# Fitting a helical minibinder to a DUF3558 domain

The site on this DUF3558 domain-containing protein from Chlorobiaceae posed a problem of mixed chemistry. Hydrophobic side chains lay among polar groups on its strands, loops and a helix, so a binder had to cover the former without stranding the latter away from water. All structures and outcomes here are computed and would need confirming by experiment.

Target sequence: MFPGGCTNVSDTETSSISGQSARQGLIEPCELITREDAERILGEPVLKGERSEQEAVGLKLCMYNPVDTNSWGFLQVALTQSAFMPENGLPPSDIFFSIRDAMSETRQDLEGLGDSAFIATGGLYLLKDEYYISIGAGNIDRPDVQERLKRAGKQALERLELLL

Starting binder: MIEKLLELIKKFMERNPNDQVAQFFMKLFIIAYAAKKKGYDDIAKALYGWLEVQFDQYKRRRKNDDDDDDDPFMKLMKKIRKIVKKK

In silico complex, binder last:
């Protein structure tokens, strides 16, 4: 679509538009929450999403930092997915439920968001099928941070479901 | 051992609730926690390598190298690295 349409190209590469990648390959967290989405959620301009990966745990990460370096705002979207996981790696659901159990005393369970979701130290944690999404936006004791987390979680899940 | 590390990070986050670097690293450490509990020791080790890269980016945002030595989160990460390596 945007980046020159679909691949007409290398069958081994999944550098095509995000929609086609989702059918055959990997989902990118910067596509679950775009720069424009992050600016809307944070209410301020942000830099281009900084991407990083850790293949050993199937993790892709997108970090949005504000243009204003004195701002407290940020939005971090992490995605762990089976398609990016080594053959003998952890199922994303195992990661999610291990975290959920570890946060049992302080977590705030959310209804109606994916298969299971909660807010706890570290942000919002969300499971949909074998896709584990975690989102950070600051101190969860702040109502504005919780609102940002819920908005980001709903947006990421909506995009994920379109790509599944 | 890994439960001790989880408690250290949780307590740090409770004392520093707006520390975005700590929030970030907590998510990665939790994956390492899950990996260790399930017997994936090599995955836990690989995560600390990636955390070092992210930590360098954090240091650049804070600007002063002297602040690194006094930063409580920097000290925590150094303790975590020593415990994880244990060799």
């Amino acid at each position: 679509m945007f980046p020159g349409g679909c691949t007409n190209v290398s069958d081994t590469e999944t550098s095509s538009i995000s929609g086609q990648s989702a059918r055959q390959g990997l989902i990118e967290p910067c596509e679950l929450i775009t720069r424009e989405d992050a600016e809307r959620i944070l209410g301020e301009p942000v830099l281009k999403g900084e991407r990083s990966e850790q293949e050993a745990v199937g993790l892709k990460l997108c970090m949005y930092n504000p243009v204003d370096t004195n701002s407290w705002g940020f939005l971090q979207v992490a995605l762990t997915q089976s398609a990016f996981m080594p053959e003998n790696g952890l199922p994303p659901s195992d990661i999610f439920f291990s975290i959920r159990d570890a946060m049992s005393e302080t977590r705030q369970d959310l209804e109606g968001l994916g298969d299971s979701a909660f807010i706890a130290t570290g942000g919002l944690y969300l499971l949909k099928d074998e896709y584990y999404i975690s989102i950070g936006a600051g101190n969860i004791d702040r109502p504005d941070v919780q609102e940002r987390l819920k908005r980001a979680g709903k947006q990421a899940l909506e995009r994920l479901e379109l790509l599944l | 051992m890994i439960e001790k590390l989880l408690e250290l990070i949780k307590k740090f986050m409770e004392r520093n609730p707006n520390d975005q670097v700590a929030q970030f690293f907590m998510k990665l450490f939790i994956i390492a926690y899950a990996a260790k509990k399930k017997g994936y020791d090599d995955i836990a080790k690989a995560l600390y390598g990636w955390l070092e890269v992210q930590f360098d980016q954090y240091k650049r945002r804070r600007k002063n190298d002297d602040d690194d030595d006094d930063d409580p989160f920097m000290k925590l990460m150094k303790k975590i690295r020593k415990i994880v390596k244990k060799k």

Each step was compared with the reference, the best design up to that point. Residues belong to the binder unless identified as the target's.

## Helix 2 and the target's sheet

Step 1 changed Gln20 to Phe, Gln23 to Thr, Phe24 to Thr and Leu28 to Trp. Gln20 had rested on the target's Phe74, and Phe24 on its Leu61 and Gln76; the other two only grazed the surface. The short version was likely worse binding. No reliable pose emerged, so no single substitution could be blamed.

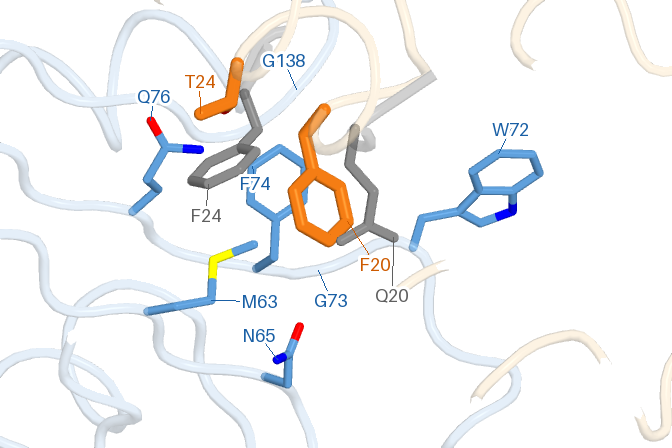
Gln20 to Phe and Phe24 to Thr, overlaid on the earlier pose near the target's Phe74 and Gln76, with old side chains gray, new ones orange and target residues blue. Only one of the repeated predictions is pictured each time, with dashes for its possible hydrogen bonds; a bond that most other predictions lack is treated as absent in the text.

Step 2 changed Gln20 to Pro, again at the contact with the target's Phe74. Relative to the reference, the predicted association was essentially unaltered, and the substitution was not kept. Proline packed on the target's Met63 and Phe74 and made a backbone hydrogen bond to its Gln76, while Lys27 lost its bond to that glutamine. These changes may have cancelled.

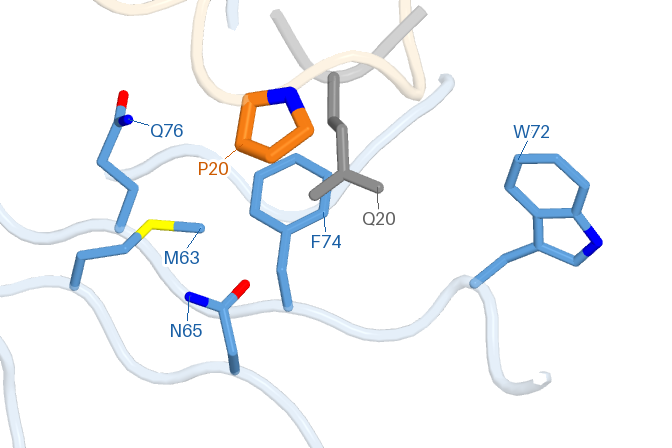
Gln20 to Pro, with the target's Met63, Phe74 and Gln76.

Step 3 changed Lys10 to Asn, Pro17 to Lys, Ile30 to Val and Ala34 to Met. Lys10 had hydrogen-bonded to the backbone of the target's Ala102, Pro17 and Ile30 had touched its Asn139 and Ile99 respectively, and Ala34 had brushed its helix. The binder was now predicted to bind less readily. It could not be placed with confidence, leaving the cause unresolved.

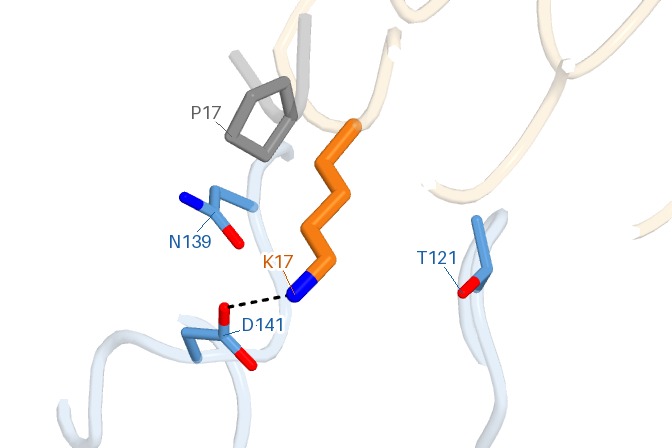
Pro17 to Lys, with the target's Thr121, Asn139 and Asp141.

Step 4 changed Ile30 to Asp, Ile31 to Ser, Ala34 to Tyr and Leu47 to Tyr. Together, the old residues had faced the target's Val57, Leu59, Ile95 and Ile99. Predicted binding deteriorated sharply, again without a dependable pose. Burying aspartate against isoleucine would be costly, since its charge would lose water and gain no partner, but that was only one possible cause.

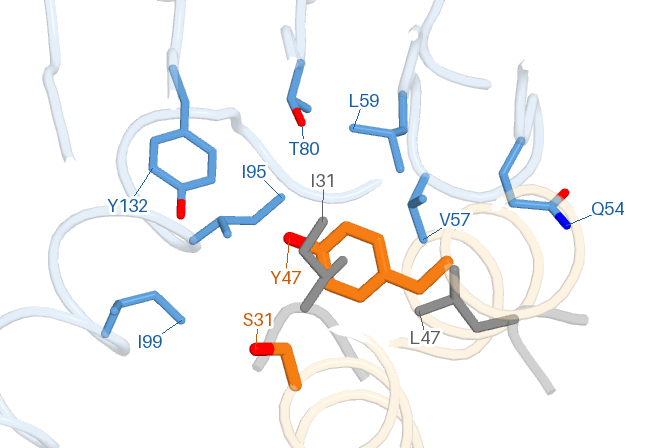
Leu47 to Tyr and Ile31 to Ser, overlaid on the earlier pose near the target's Val57, Leu59 and Ile95.

Step 5 changed Lys27 to Arg. The lysine had hydrogen-bonded to the target's Gln76 and Gly122 backbone and packed on its Ser134 and Ile135. In short, better binding was likely, and this became the reference. Arginine kept both bonds and added one to the target's Ser134. Its flat guanidinium group carries several donors, which probably suited this cluster of acceptors.

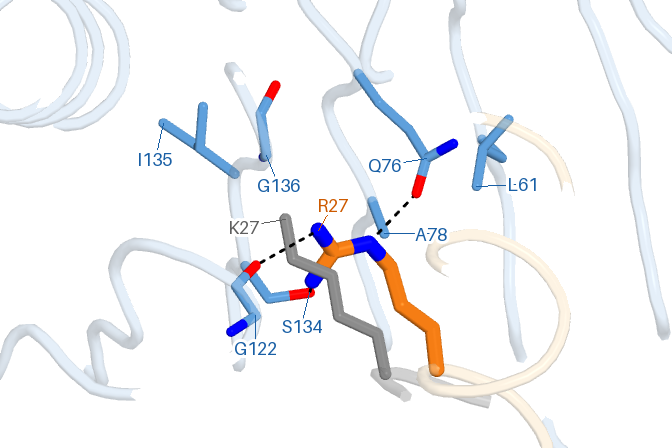
Lys27 to Arg, with the target's Gln76, Gly122 and Ser134.

## Helix 1 and the flanking loops

Step 6 changed Met1 to Gly, where there had been no steady target contact. The modelled association strengthened, and glycine was carried forward. It made no steady contact either, so the interface did not explain the gain.

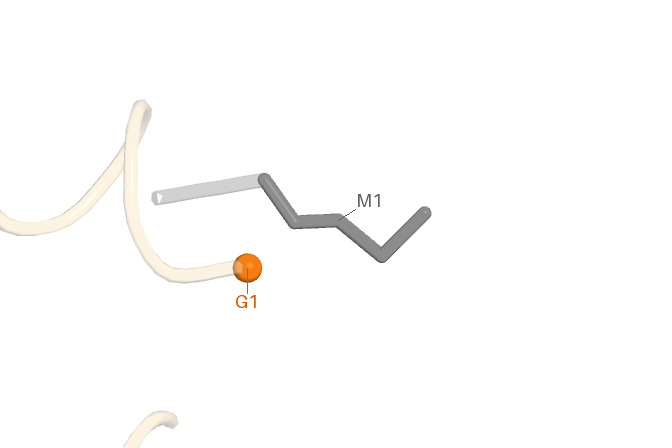
Met1 to Gly, with no target residue close enough to draw.

Step 7 changed Pro17 to Ile, Phe24 to Gln, Ile30 to Ala and Tyr40 to Lys. In that order, they had touched the target's Gly138 and Asn139, Leu61 and Met63, Ile99, and Leu90 and Pro91. The variant was expected to bind far less readily. Lys40 gained a hydrogen bond to the backbone of the target's Asn88, but packing thinned at positions 17, 24 and 40. New hydrogen bonds apparently could not repay the lost nonpolar cover.

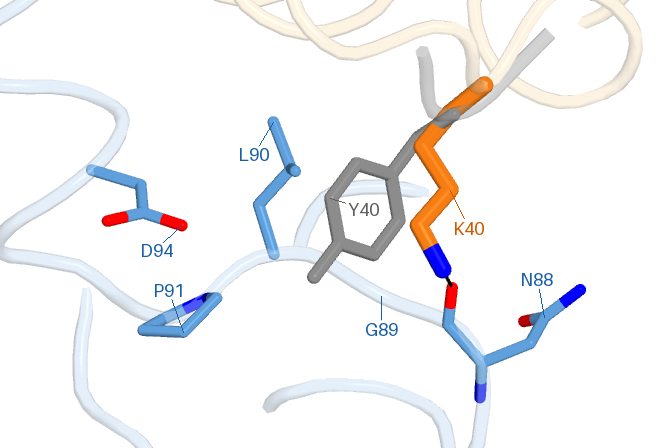
Tyr40 to Lys, with the target's Asn88, Leu90 and Pro91.

Step 8 changed Asn16 to Lys, at a position without lasting target contact. Predicted binding held steady, and the reference stayed. Lysine also found no partner, presumably leaving its charge in solvent.

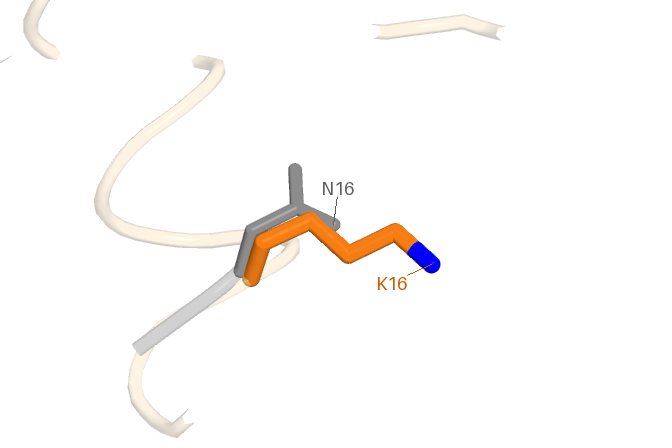
Asn16 to Lys, with no target residue within drawing range.

Step 9 changed Lys10 to Arg; the lysine had been packing on the target's Met103. The verdict was likely worse binding. Arginine lay against the target's Thr121 instead, and Gln20 lost its backbone bond to the target's Gln76. Keeping the charge was evidently insufficient, perhaps because the bulkier tip settled elsewhere.

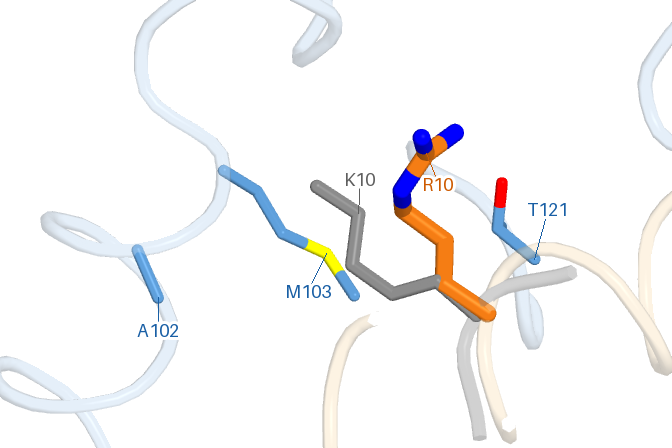
Lys10 to Arg, with the target's Ala102, Met103 and Thr121.

## The target's helix and polar center

Step 10 changed Tyr33 to Met, replacing a ring that had rested on the target's Ala102. Relative to the reference, the computed association weakened greatly. Methionine made no steady contact, and Glu14 lost its hold on the target's Thr121. A broad, rigid ring probably covered the small alanine better than a flexible chain could.

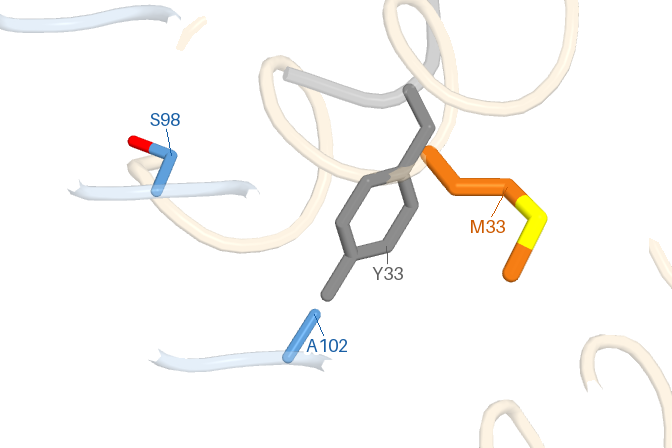
Tyr33 to Met, with the target's Ser98 and Ala102.

Step 11 changed Glu14 to Lys. The glutamate had packed against and hydrogen-bonded to the target's Thr121. The binder was predicted to bind about as before, so glutamate stayed. Lysine only skimmed the target's Thr121 and Asp141, suggesting that the original bond contributed little.

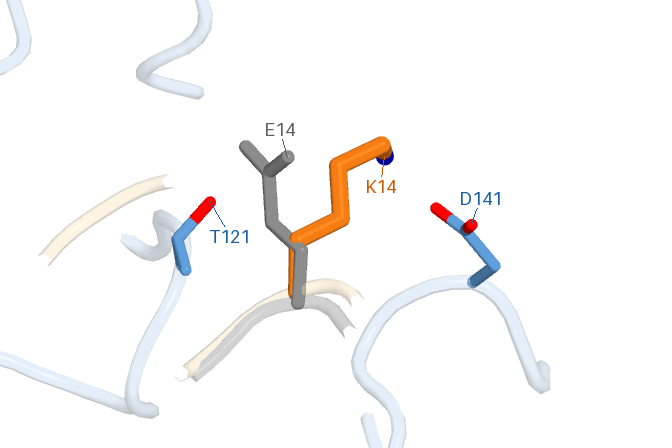
Glu14 to Lys, with the target's Thr121 and Asp141.

Step 12 changed Arg27 to His. In the reference, arginine had bridged the target's Ser134 and Gly122 backbone. Modelled binding deteriorated severely. Histidine kept only the serine bond, and contacts from Leu6, Met13 and Gln20 also disappeared. Shorter and mostly uncharged, it probably could not span both acceptors.

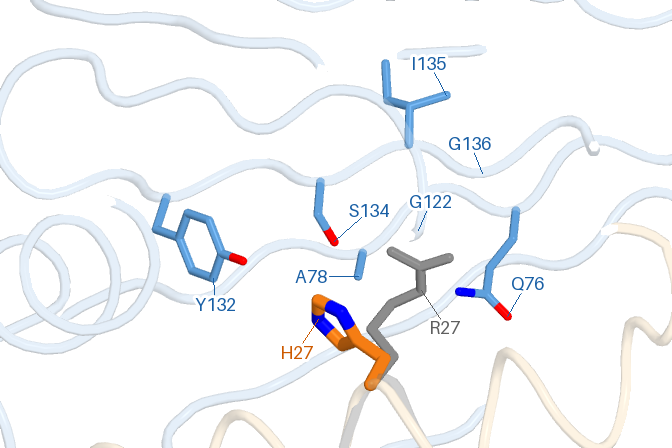
Arg27 to His, with the target's Gly122 and Ser134.

## The loop after helix 1, and the helices beyond

Step 13 changed Pro17 to Gln and Ile43 to Ala. Proline had packed on the target's Gly138 and Asn139, and isoleucine on its Gly89. The short answer was likely better binding, and both entered the reference. Gln17 hydrogen-bonded to the target's Asn139 and Ile140 backbone, while Ala43 made only glancing contact. An amide, able to both donate and accept, plausibly suited this loop, although neither substitution was tested alone.

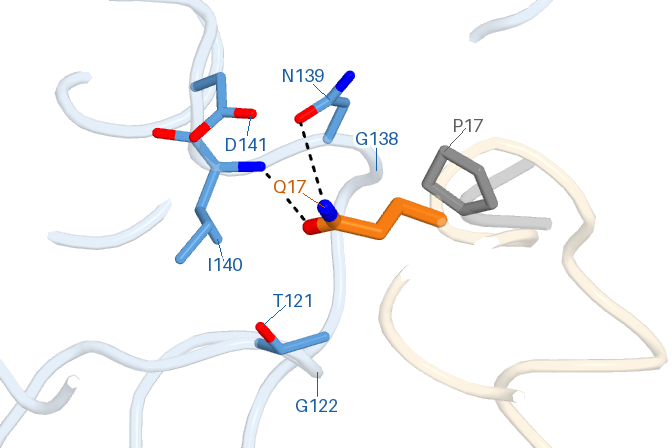
Pro17 to Gln, with the target's Thr121, Asn139 and Ile140.

Step 14 tried Asn16 to Lys in the new reference, where asparagine still had no steady target contact. The predicted association scarcely changed, and lysine was not adopted. It stayed clear of the target, although Asn18 gained a bond to the backbone of the target's Asn139.

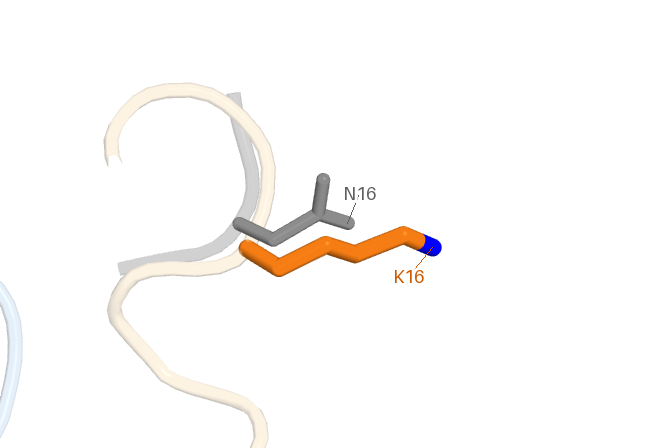
Asn16 to Lys, with no target residue near enough to show.

Step 15 changed Gln17 to Val, Arg27 to Lys, Ala43 to Met and Leu47 to Gln. Gln17 and Arg27 had supplied the hydrogen bonds described above, Ala43 had skimmed the target's Ala56 and Val57, and Leu47 had packed on that valine. This binder was expected to bind much less readily. Met43 reached the target's Met85, Gly89 and Leu90, and Gln47 stayed on its Val57, but positions 17 and 27 lost their hydrogen bonds. That loss was a plausible cause, consistent with steps 5 and 13.

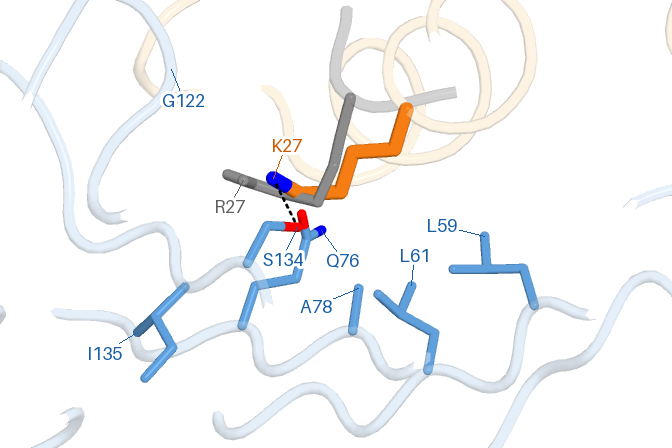
Arg27 to Lys, with the target's Gln76, Ala78, Gly122 and Ser134.

Step 16 changed Asn16 to Lys, Gln20 to Pro, Ala46 to Thr and Pro72 to Ile. Gln20 had engaged the target's Asn65, Phe74 and Gln76, and Ala46 had grazed its Gln54 and Ala56; the others had no steady contact. Predicted binding improved, and all four were retained. Pro20 packed on the target's Met63 and Phe74, and Thr46 on its Ala56, while Lys16 and Ile72 stayed clear. Lys16 and Pro20 had each been neutral alone, so the gain may have come from the other two or from the combination.

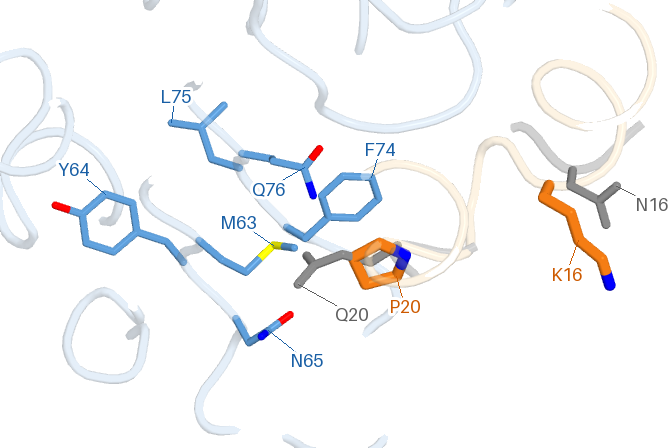
Gln20 to Pro and Asn16 to Lys, with the target's Met63, Phe74 and Gln76.

Step 17 changed Ile31 to Thr, Tyr33 to Trp, Trp50 to Tyr and Asp56 to Glu. Ile31 had packed on the target's Val57, Ile95 and Tyr132. Tyr33 now only brushed the target's Ser98 and Ala102, as Trp50 did its Gln54, and Asp56 had no steady contact. In brief, binding was likely better, and all four were kept. Trp33 and Tyr50 packed more fully on those same partners, Thr31 retained the target's Val57 and Ile95, and Glu56 stayed clear. A larger ring at position 33 fitted the lesson of step 10, though credit could not be assigned.

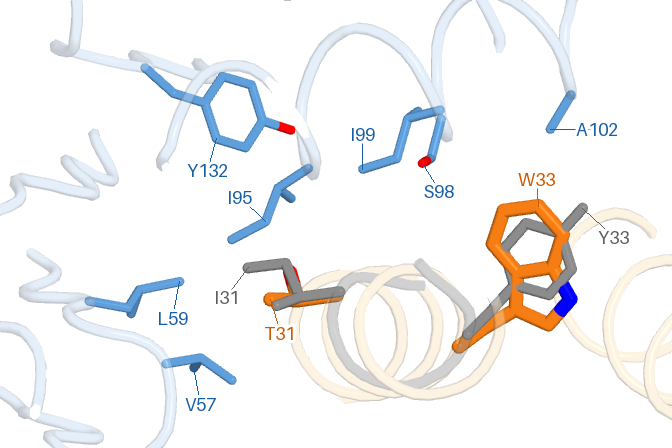
Ile31 to Thr and Tyr33 to Trp, with the target's Val57, Ile95, Ser98 and Ala102.

## The interface as a whole

Step 17 gave the best design overall, with a confidently modelled interface and far better predicted binding than the start.

Final binder: GIEKLLELIKKFMERKQNDPVAQFFMRLFITAWAAKKKGYDDAAKTLYGYLEVQFEQYKRRRKNDDDDDDDIFMKLMKKIRKIVKKK

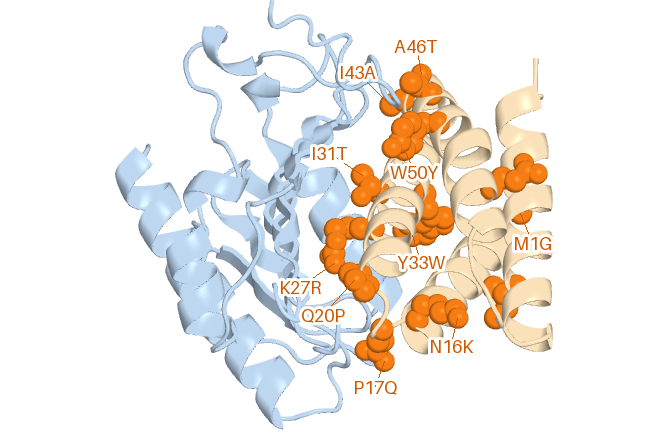
The final complex, with the target pale blue, the binder pale orange and side chains that differ from the start as orange spheres.

The predictions most clearly favored arginine at position 27, bonding to the target's Gln76, Ser134 and Gly122 backbone, and an aromatic ring at position 33 over its Ala102. They also preferred lysine to arginine at position 10. Less directly, they supported glutamine at position 17, beside the target's Asn139 and Ile140.

Around these, the favored designs kept nonpolar cover: Phe24 on the target's Leu61, Ile30 on its Ile99, Tyr40 on its Leu90 and Leu47 on its Val57. That evidence came only from grouped substitutions. Positions 14, 16 and 20 tolerated change, and position 31 accepted threonine.

The predictions argued against a shorter side chain at position 27, methionine in place of the ring at position 33, and trading several hydrophobic contacts at once for small or charged residues.